A phenylalanine on a helix of an NADPH-dependent FMN reductase from Acidimicrobiales is the centrepiece of this site, and a 76-residue helical minibinder is modelled with its side chains gathered around the ring. All structures and binding effects here are model predictions, and experiments might show something different.

The target sequence is: MHTLKITAIVGSLRSESVNGAVARAAIEVGSSHAEIELFSVADVPLYNGDIEQVALPAAVQALHDSVGAADGVLLFSPEYNGSFPAVTKNAIDWLSRPPRGWEGTPISMVVTTPGVRAGASLRTHFEAIMAFQPVRLFPSLGIGTCGEKITDGELSDAVARAELGNFVASFADFCR

The starting binder is: MRERLLEIAEDFFAEFEEYRRNNGGDIEEEFKAFGRAFAENELADDEKLAEQFLALFEYYDYAELKRRYEYLKALQ

In silico complex, binder last:
Amino acid sequence: MHTLKITAIVGSLRSESVNGAVARAAIEVGSSHAEIELFSVADVPLYNGDIEQVALPAAVQALHDSVGAADGVLLFSPEYNGSFPAVTKNAIDWLSRPPRGWEGTPISMVVTTPGVRAGASLRTHFEAIMAFQPVRLFPSLGIGTCGEKITDGELSDAVARAELGNFVASFADFCR
Amino acid sequence: MRERLLEIAEDFFAEFEEYRRNNGGDIEEEFKAFGRAFAENELADDEKLAEQFLALFEYYDYAELKRRYEYLKALQ
């Protein structure tokens, strides 16, 4: 049986980010459904059409290759000012351009925030812009009130972990 | 929801492009103004859909949104 491979992109470059913690939790709680592998966007330069016209940077080509080889893509992101962090949007901007490594690929997002709205604005914006990309969009997950759910840099809340596990299972089914 | 947004975009483009035949202003400025009016008049009964539609104008200009719509339509 083919093991589903999911590329996970964390929308923070900070080593101790809450969204990194949720991504690690997803790897753990989702392991029976898919192999989730983190792709670092630390070396992906800011999108620039002048750069694109000359040649794709190696890190951008690697990003396209990773998502193109994957059965699905998950973005783990905070919500900044009601919208995408720069790192998250930058990855989307590059992936939306040729060679479009994510064409036909299932994609979704997990937004983790301190507020009770659980990233509702970002999730709405994500659904809107992704509707016009050549991907298979799966409904996003919001994890709110994260201050109560993270202990020692890990997602510890049992309900949130179960919700995340169910989400990964459903997304994995969508990827088949 | 994606399918609904694509259906709305089709209606929007048809109406906006007809409007453009009678008006010669800046296309990107008119695109955003027409989008707001369209949402107020056509999407008043669905707050989430209206919010999603309006978000498009924060991330796409006319040329880019039209190009992406046409690409997806051709894949069908």

That phenylalanine is the target's F132, surrounded by the binder's L6 and A9 from helix 1, L56 from helix 3, Y60 from a loop, and L65, R68, Y69 and L72 from helix 4. The binder's R2 hydrogen-bonds to the target backbone at A131, Q133 and V135, while helix 3 runs along target residues T124 to I129. Each step edits the template, meaning the best design so far.

The first step is Y59→F in helix 3, and the variant is predicted to be a weaker binder than the template. The tyrosine lies against the target's F84, K89, H125 and I129 and hydrogen-bonds to S83 and H125. Phenylalanine keeps the ring but lacks the hydroxyl. The variant cannot be placed reliably, but the missing hydroxyl suggests that those hydrogen bonds help seat the ring.

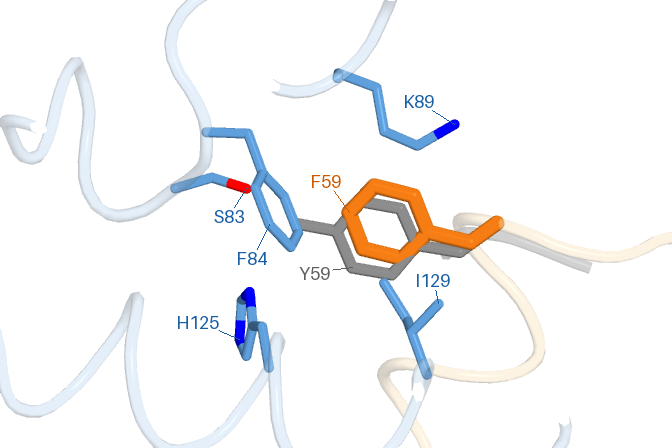
Y59→F beside target residues S83, F84, K89, H125 and I129, with the old side chain gray, the new one orange and the target's residues blue. The close-ups each come from a single predicted structure, whose polar contacts are dashed; the discussion ignores those that don't recur across predictions.

With R68→N in helix 4, the predicted interaction suffers. The arginine hydrogen-bonds to the target's S96 and Q133 and rests on F132, though its charge sits near that of the target's R100. Asparagine is neutral and much shorter. With no dependable pose for the variant, we cannot tell why that trade is unfavorable in this template.

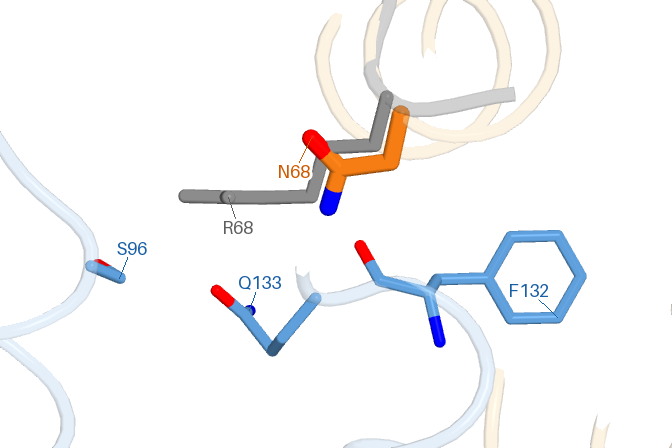
R68→N, laid onto the template's pose, with target residues S96, F132 and Q133.

Introducing K48→E in helix 3 is expected to lower binding sharply. The lysine forms a salt bridge with the target's E127. No convincing complex emerges for the variant, and the likely reason is that an attraction has been replaced by two carboxylates facing each other.

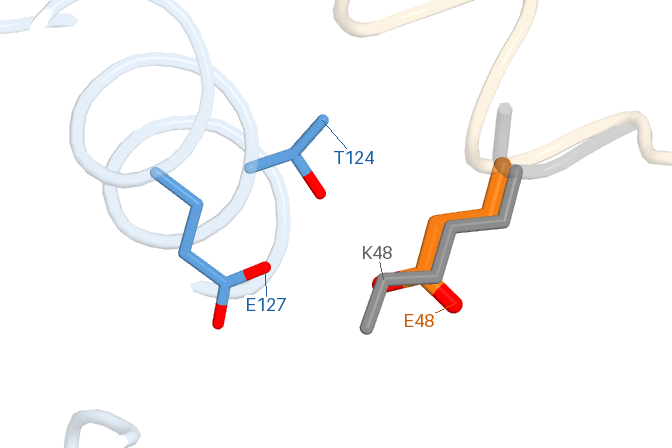
K48→E, laid onto the template's pose, with target residues T124 and E127.

The variant carrying L5→E in helix 1 and L56→Q in helix 3 is a much weaker binder in the model. Both leucines touch the target's A128, and L56 also meets F132. Polar groups are presumably costly to bury on this nonpolar surface, but the pose is uncertain and the loss cannot be divided between the edits.

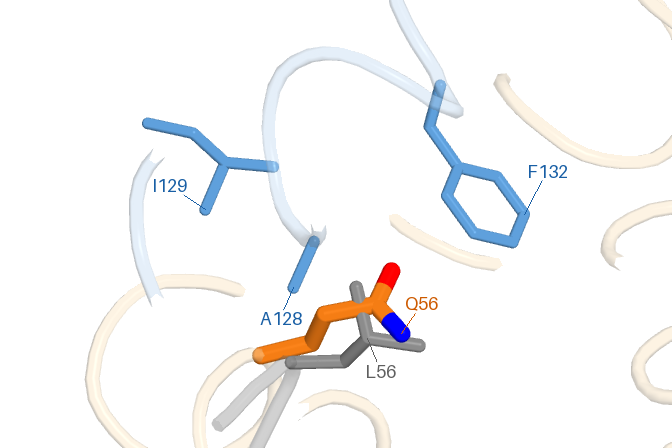
L56→Q, laid onto the template's pose, with target residues A128, I129 and F132.

When Q52→E in helix 3 comes with L65→F in helix 4, the computed interaction suffers badly. Q52 rests on the target's T124 and hydrogen-bonds to E127, and L65 touches F132. A glutamate could repel E127, and a larger ring could crowd F132. Either is plausible, and there is no trustworthy pose to decide between them.

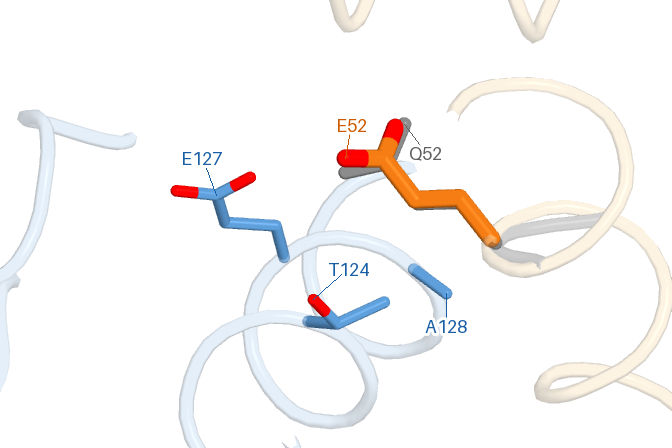
Q52→E, laid onto the template's pose, with target residues T124, E127 and A128.

Introducing L56→E alone is predicted to lower binding greatly. The variant's placement is unresolved, but in the template's arrangement a carboxylate would replace the leucine against the target's A128 and F132, neither of which can compensate its charge. Together with the glutamine variant, this suggests that the position needs a hydrophobic side chain.

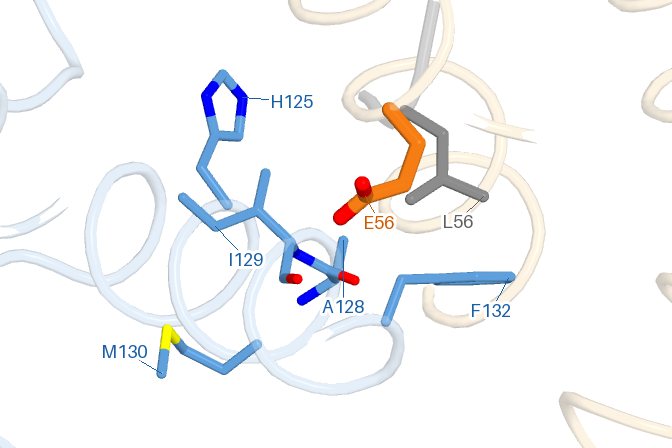
L56→E, laid onto the template's pose, with target residues H125, A128, I129, M130 and F132.

The R68→A variant is modelled as a far weaker binder, again without a settled pose. A methyl group cannot hydrogen-bond to the target's S96 or Q133 and offers little to F132. It fares worse than asparagine did, so some side-chain bulk may be useful here.

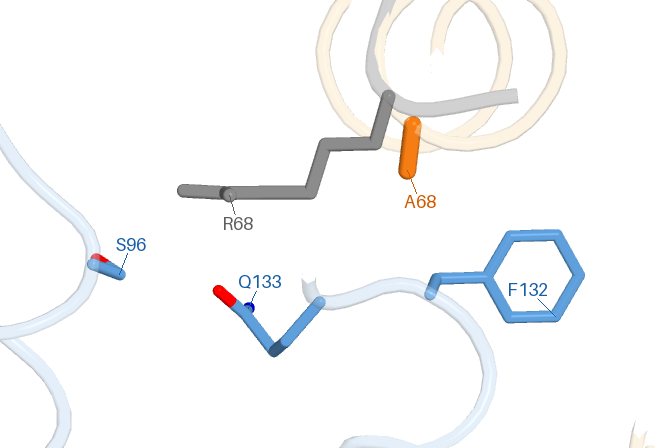
R68→A, laid onto the template's pose, with target residues S96, F132 and Q133.

With R67→E in helix 4, the predicted interaction benefits. The arginine sits close to the target's R97, one positive charge beside another. The glutamate makes no persistent contact with the target, so the gain probably comes from relieved repulsion. The binder's Y71 also now leans on the target's R100. This variant becomes the template.

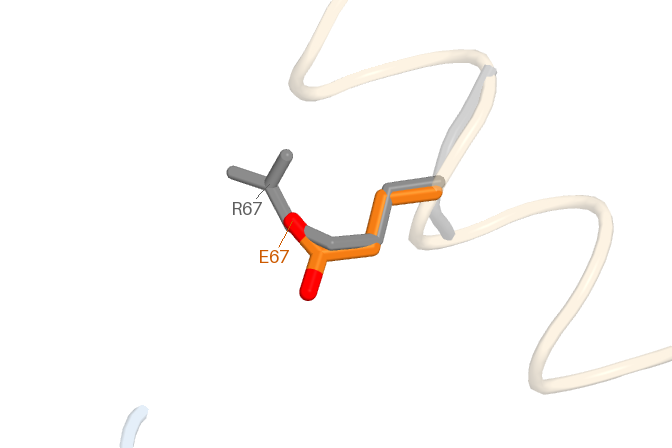
R67→E, with no target residue close enough to be drawn.

Introducing A55→E in helix 3 is expected to lower binding steeply. The alanine sits directly against the target's H125, which is also a partner of the binder's Y59. The model finds no reliable arrangement for the variant, and a long, charged side chain may simply not fit where the helices approach so closely.

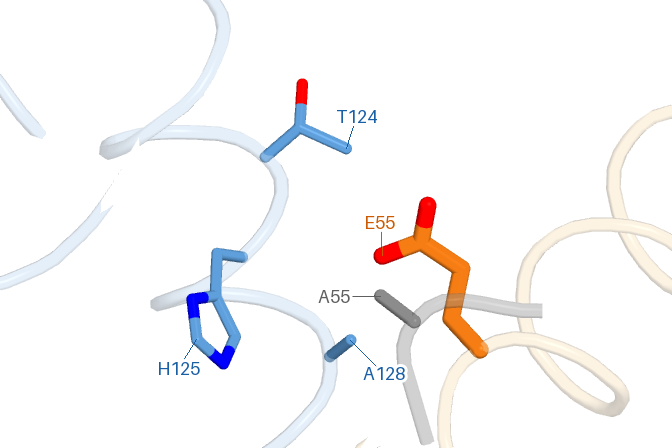
A55→E with target residues T124, H125 and A128.

The L72→V variant, edited in helix 4, is predicted to bind about as well as the template. Leucine touches the target's F132 and P134, whereas the shorter valine touches F132 and Q133. Nearby, the binder's L75 picks up P134 and R68 settles against F132, while Y71 leaves the target's R100. These shifts seem to cancel, and the template keeps its leucine.

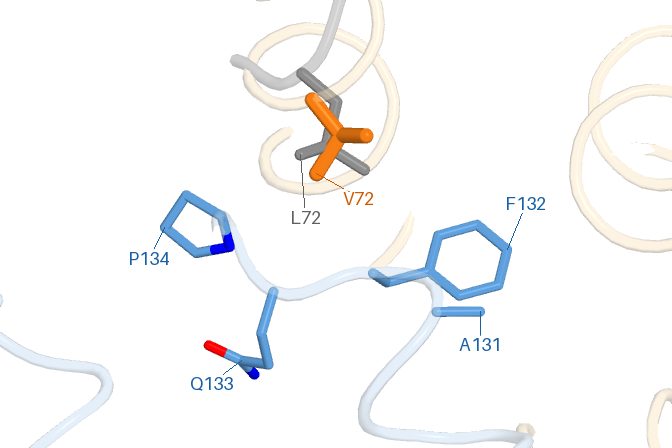
L72→V with target residues A131, F132, Q133 and P134.

With L72→I, the modelled interaction is essentially unaffected. Isoleucine keeps the target's F132 and P134 and adds Q133, to no evident advantage. This position appears content with any of these branched aliphatic side chains, and the template is unchanged.

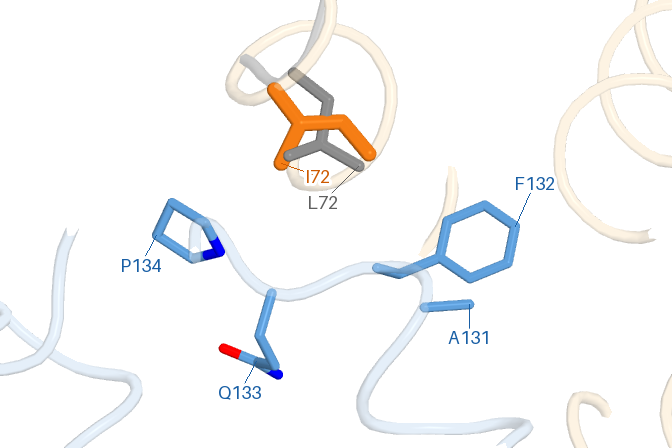
L72→I with target residues A131, F132, Q133 and P134.

Introducing A55→T and R68→L together is predicted to lower binding. The threonine retains the target's H125 and also reaches A128. The leucine rests on F132, giving up the arginine's hydrogen bonds to S96 and Q133 along with its unfavorable approach to R97. Elsewhere, the binder's L5 loses A128 and F132, and Y60 loses F132. The added bulk at position 55 may disturb the fit, but neither edit is tested alone.

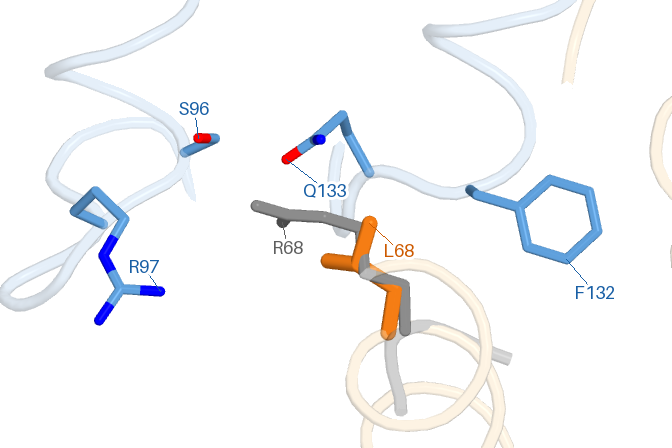
R68→L with target residues S96, R97, F132 and Q133.

The variant with Y71→M and L75→K, both in helix 4, is a weaker binder by prediction. Y71 lies across the target's R100, E103 and P134 and hydrogen-bonds to E103, while methionine finds no lasting contact. L75 only grazes E103 and P134, and the lysine gains a salt bridge to E103. The binder's L72 also slips off P134. The new salt bridge apparently cannot repay the lost ring contacts, though the edits are not separated.

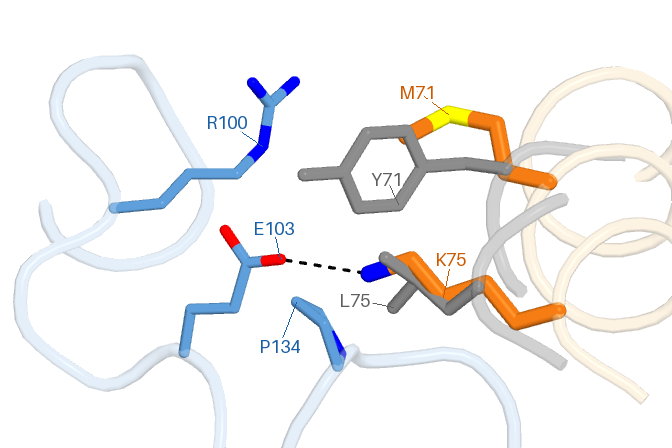
Y71→M and L75→K with target residues R100, E103 and P134.

With Q52→M in helix 3 and Y69→L in helix 4, the computed interaction benefits. Methionine trades the glutamine's contact with the target's T124 and hydrogen bond to E127 for packing against E127 and A128, and the binder's K48 now touches T124. Leucine meets F132 as the tyrosine did. Better nonpolar coverage of the target helix is a reasonable explanation, but the credit belongs to the pair, and both edits enter the template.

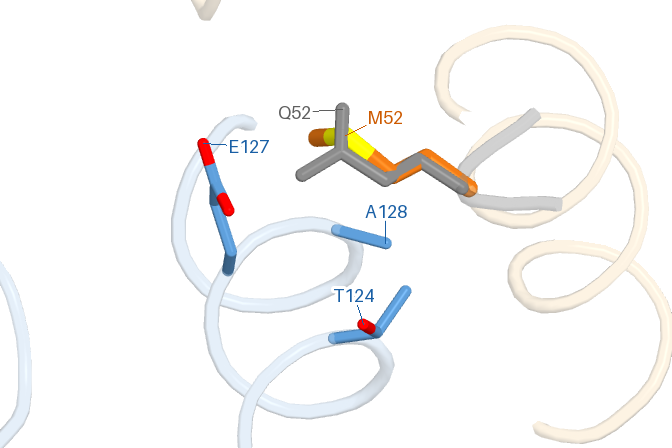
Q52→M with target residues T124, E127 and A128.

Introducing Y59→I is expected to lower binding severely, and it leaves the pose undetermined. Isoleucine has no hydroxyl for the target's S83 and H125, and no flat ring to lay among F84, K89 and I129. Hydrophobicity alone does not seem to satisfy this pocket.

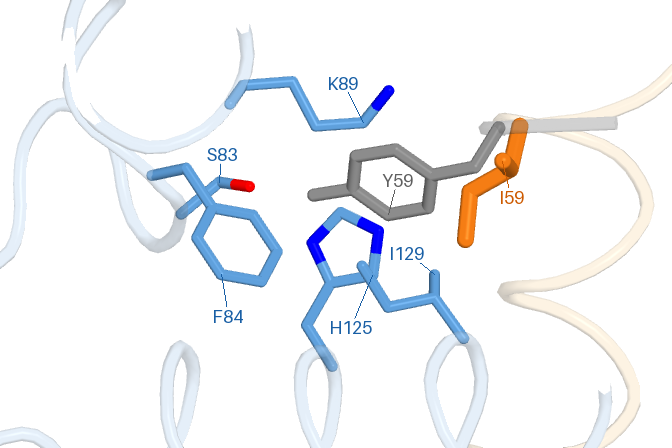
Y59→I with target residues S83, F84, K89, H125 and I129.

R68→N is tried on the current template, and this variant is predicted to be a stronger binder. Here the arginine hydrogen-bonds to the target's S96 and Q133 but lies near the positive charges of both R97 and R100. Asparagine gives up those bonds, removes the charge and rests against F132. Relieved repulsion may contribute, although the contacts do not explain why the same edit lost earlier. The template has since acquired E67, M52 and L69, so the effect appears to depend on context. N68 is carried forward.

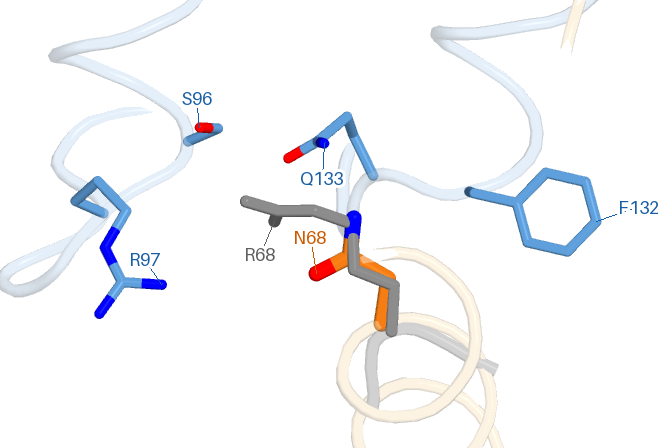
R68→N with target residues S96, R97, F132 and Q133.

With Y59→F and L65→F combined, the predicted interaction suffers heavily. F59 still touches the target's H125 and I129, but loses the hydrogen bonds to S83 and H125 and the contacts with F84 and K89. F65 meets F132 as the leucine did. The binder's L5 also comes away from A128 and F132, and K48 loses its salt bridge to E127. This agrees with the earlier cost of removing the hydroxyl, while the share due to F65 remains unknown.

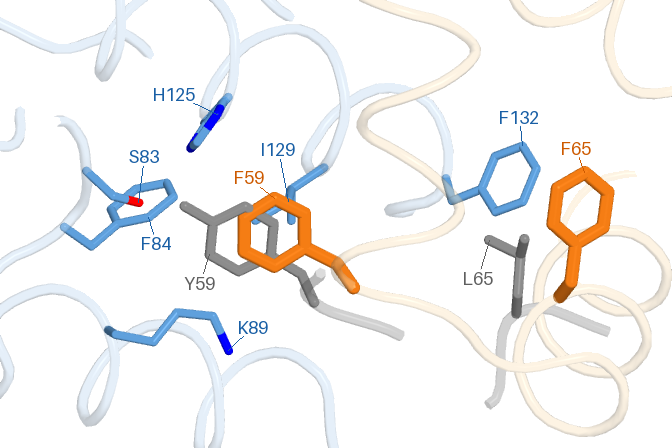
Y59→F and L65→F with target residues S83, F84, K89, H125, I129 and F132.

The best design overall carries Q52→M, R67→E, R68→N and Y69→L. It is predicted to bind far better than the starting design, and its interface is modelled with confidence.

Its sequence is: MRERLLEIAEDFFAEFEEYRRNNGGDIEEEFKAFGRAFAENELADDEKLAEMFLALFEYYDYAELKENLEYLKALQ

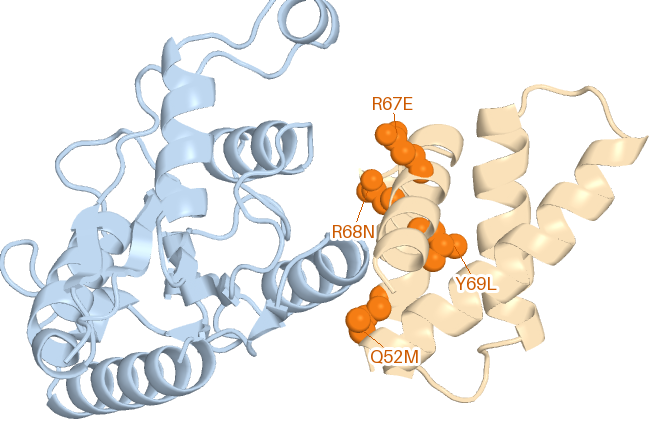
The final complex, with the target pale blue, the binder pale orange and the side chains that differ from the start as orange spheres.

For this target, the predictions favor a largely hydrophobic cover over A128 and F132, supplied by the binder's L5, L6, A9, L56, Y60, L65, L69 and L72, with M52 extending it toward the target's E127. Binder position 56 should stay nonpolar, while position 72 accepts leucine, isoleucine or valine. Around that cover, they favor tyrosine at 59 for the target's S83 and H125, a small alanine at 55 against H125, and lysine at 48 opposite E127. Tyrosine at 71 looks worth keeping for the target's R100, E103 and P134. The binder's R2 and Y60 retain their hydrogen bonds to the target backbone, though neither is tested by an edit.

Near the target's R97 and R100, the predictions favor shedding positive charge, with glutamate at binder position 67 and, in the final context, asparagine at 68. They argue against glutamate at 48, 55 or 56, against replacing Y59, and against trimming position 68 to alanine. Glutamate at 52 and phenylalanine at 65 also deserve caution, although they appear only in combined edits.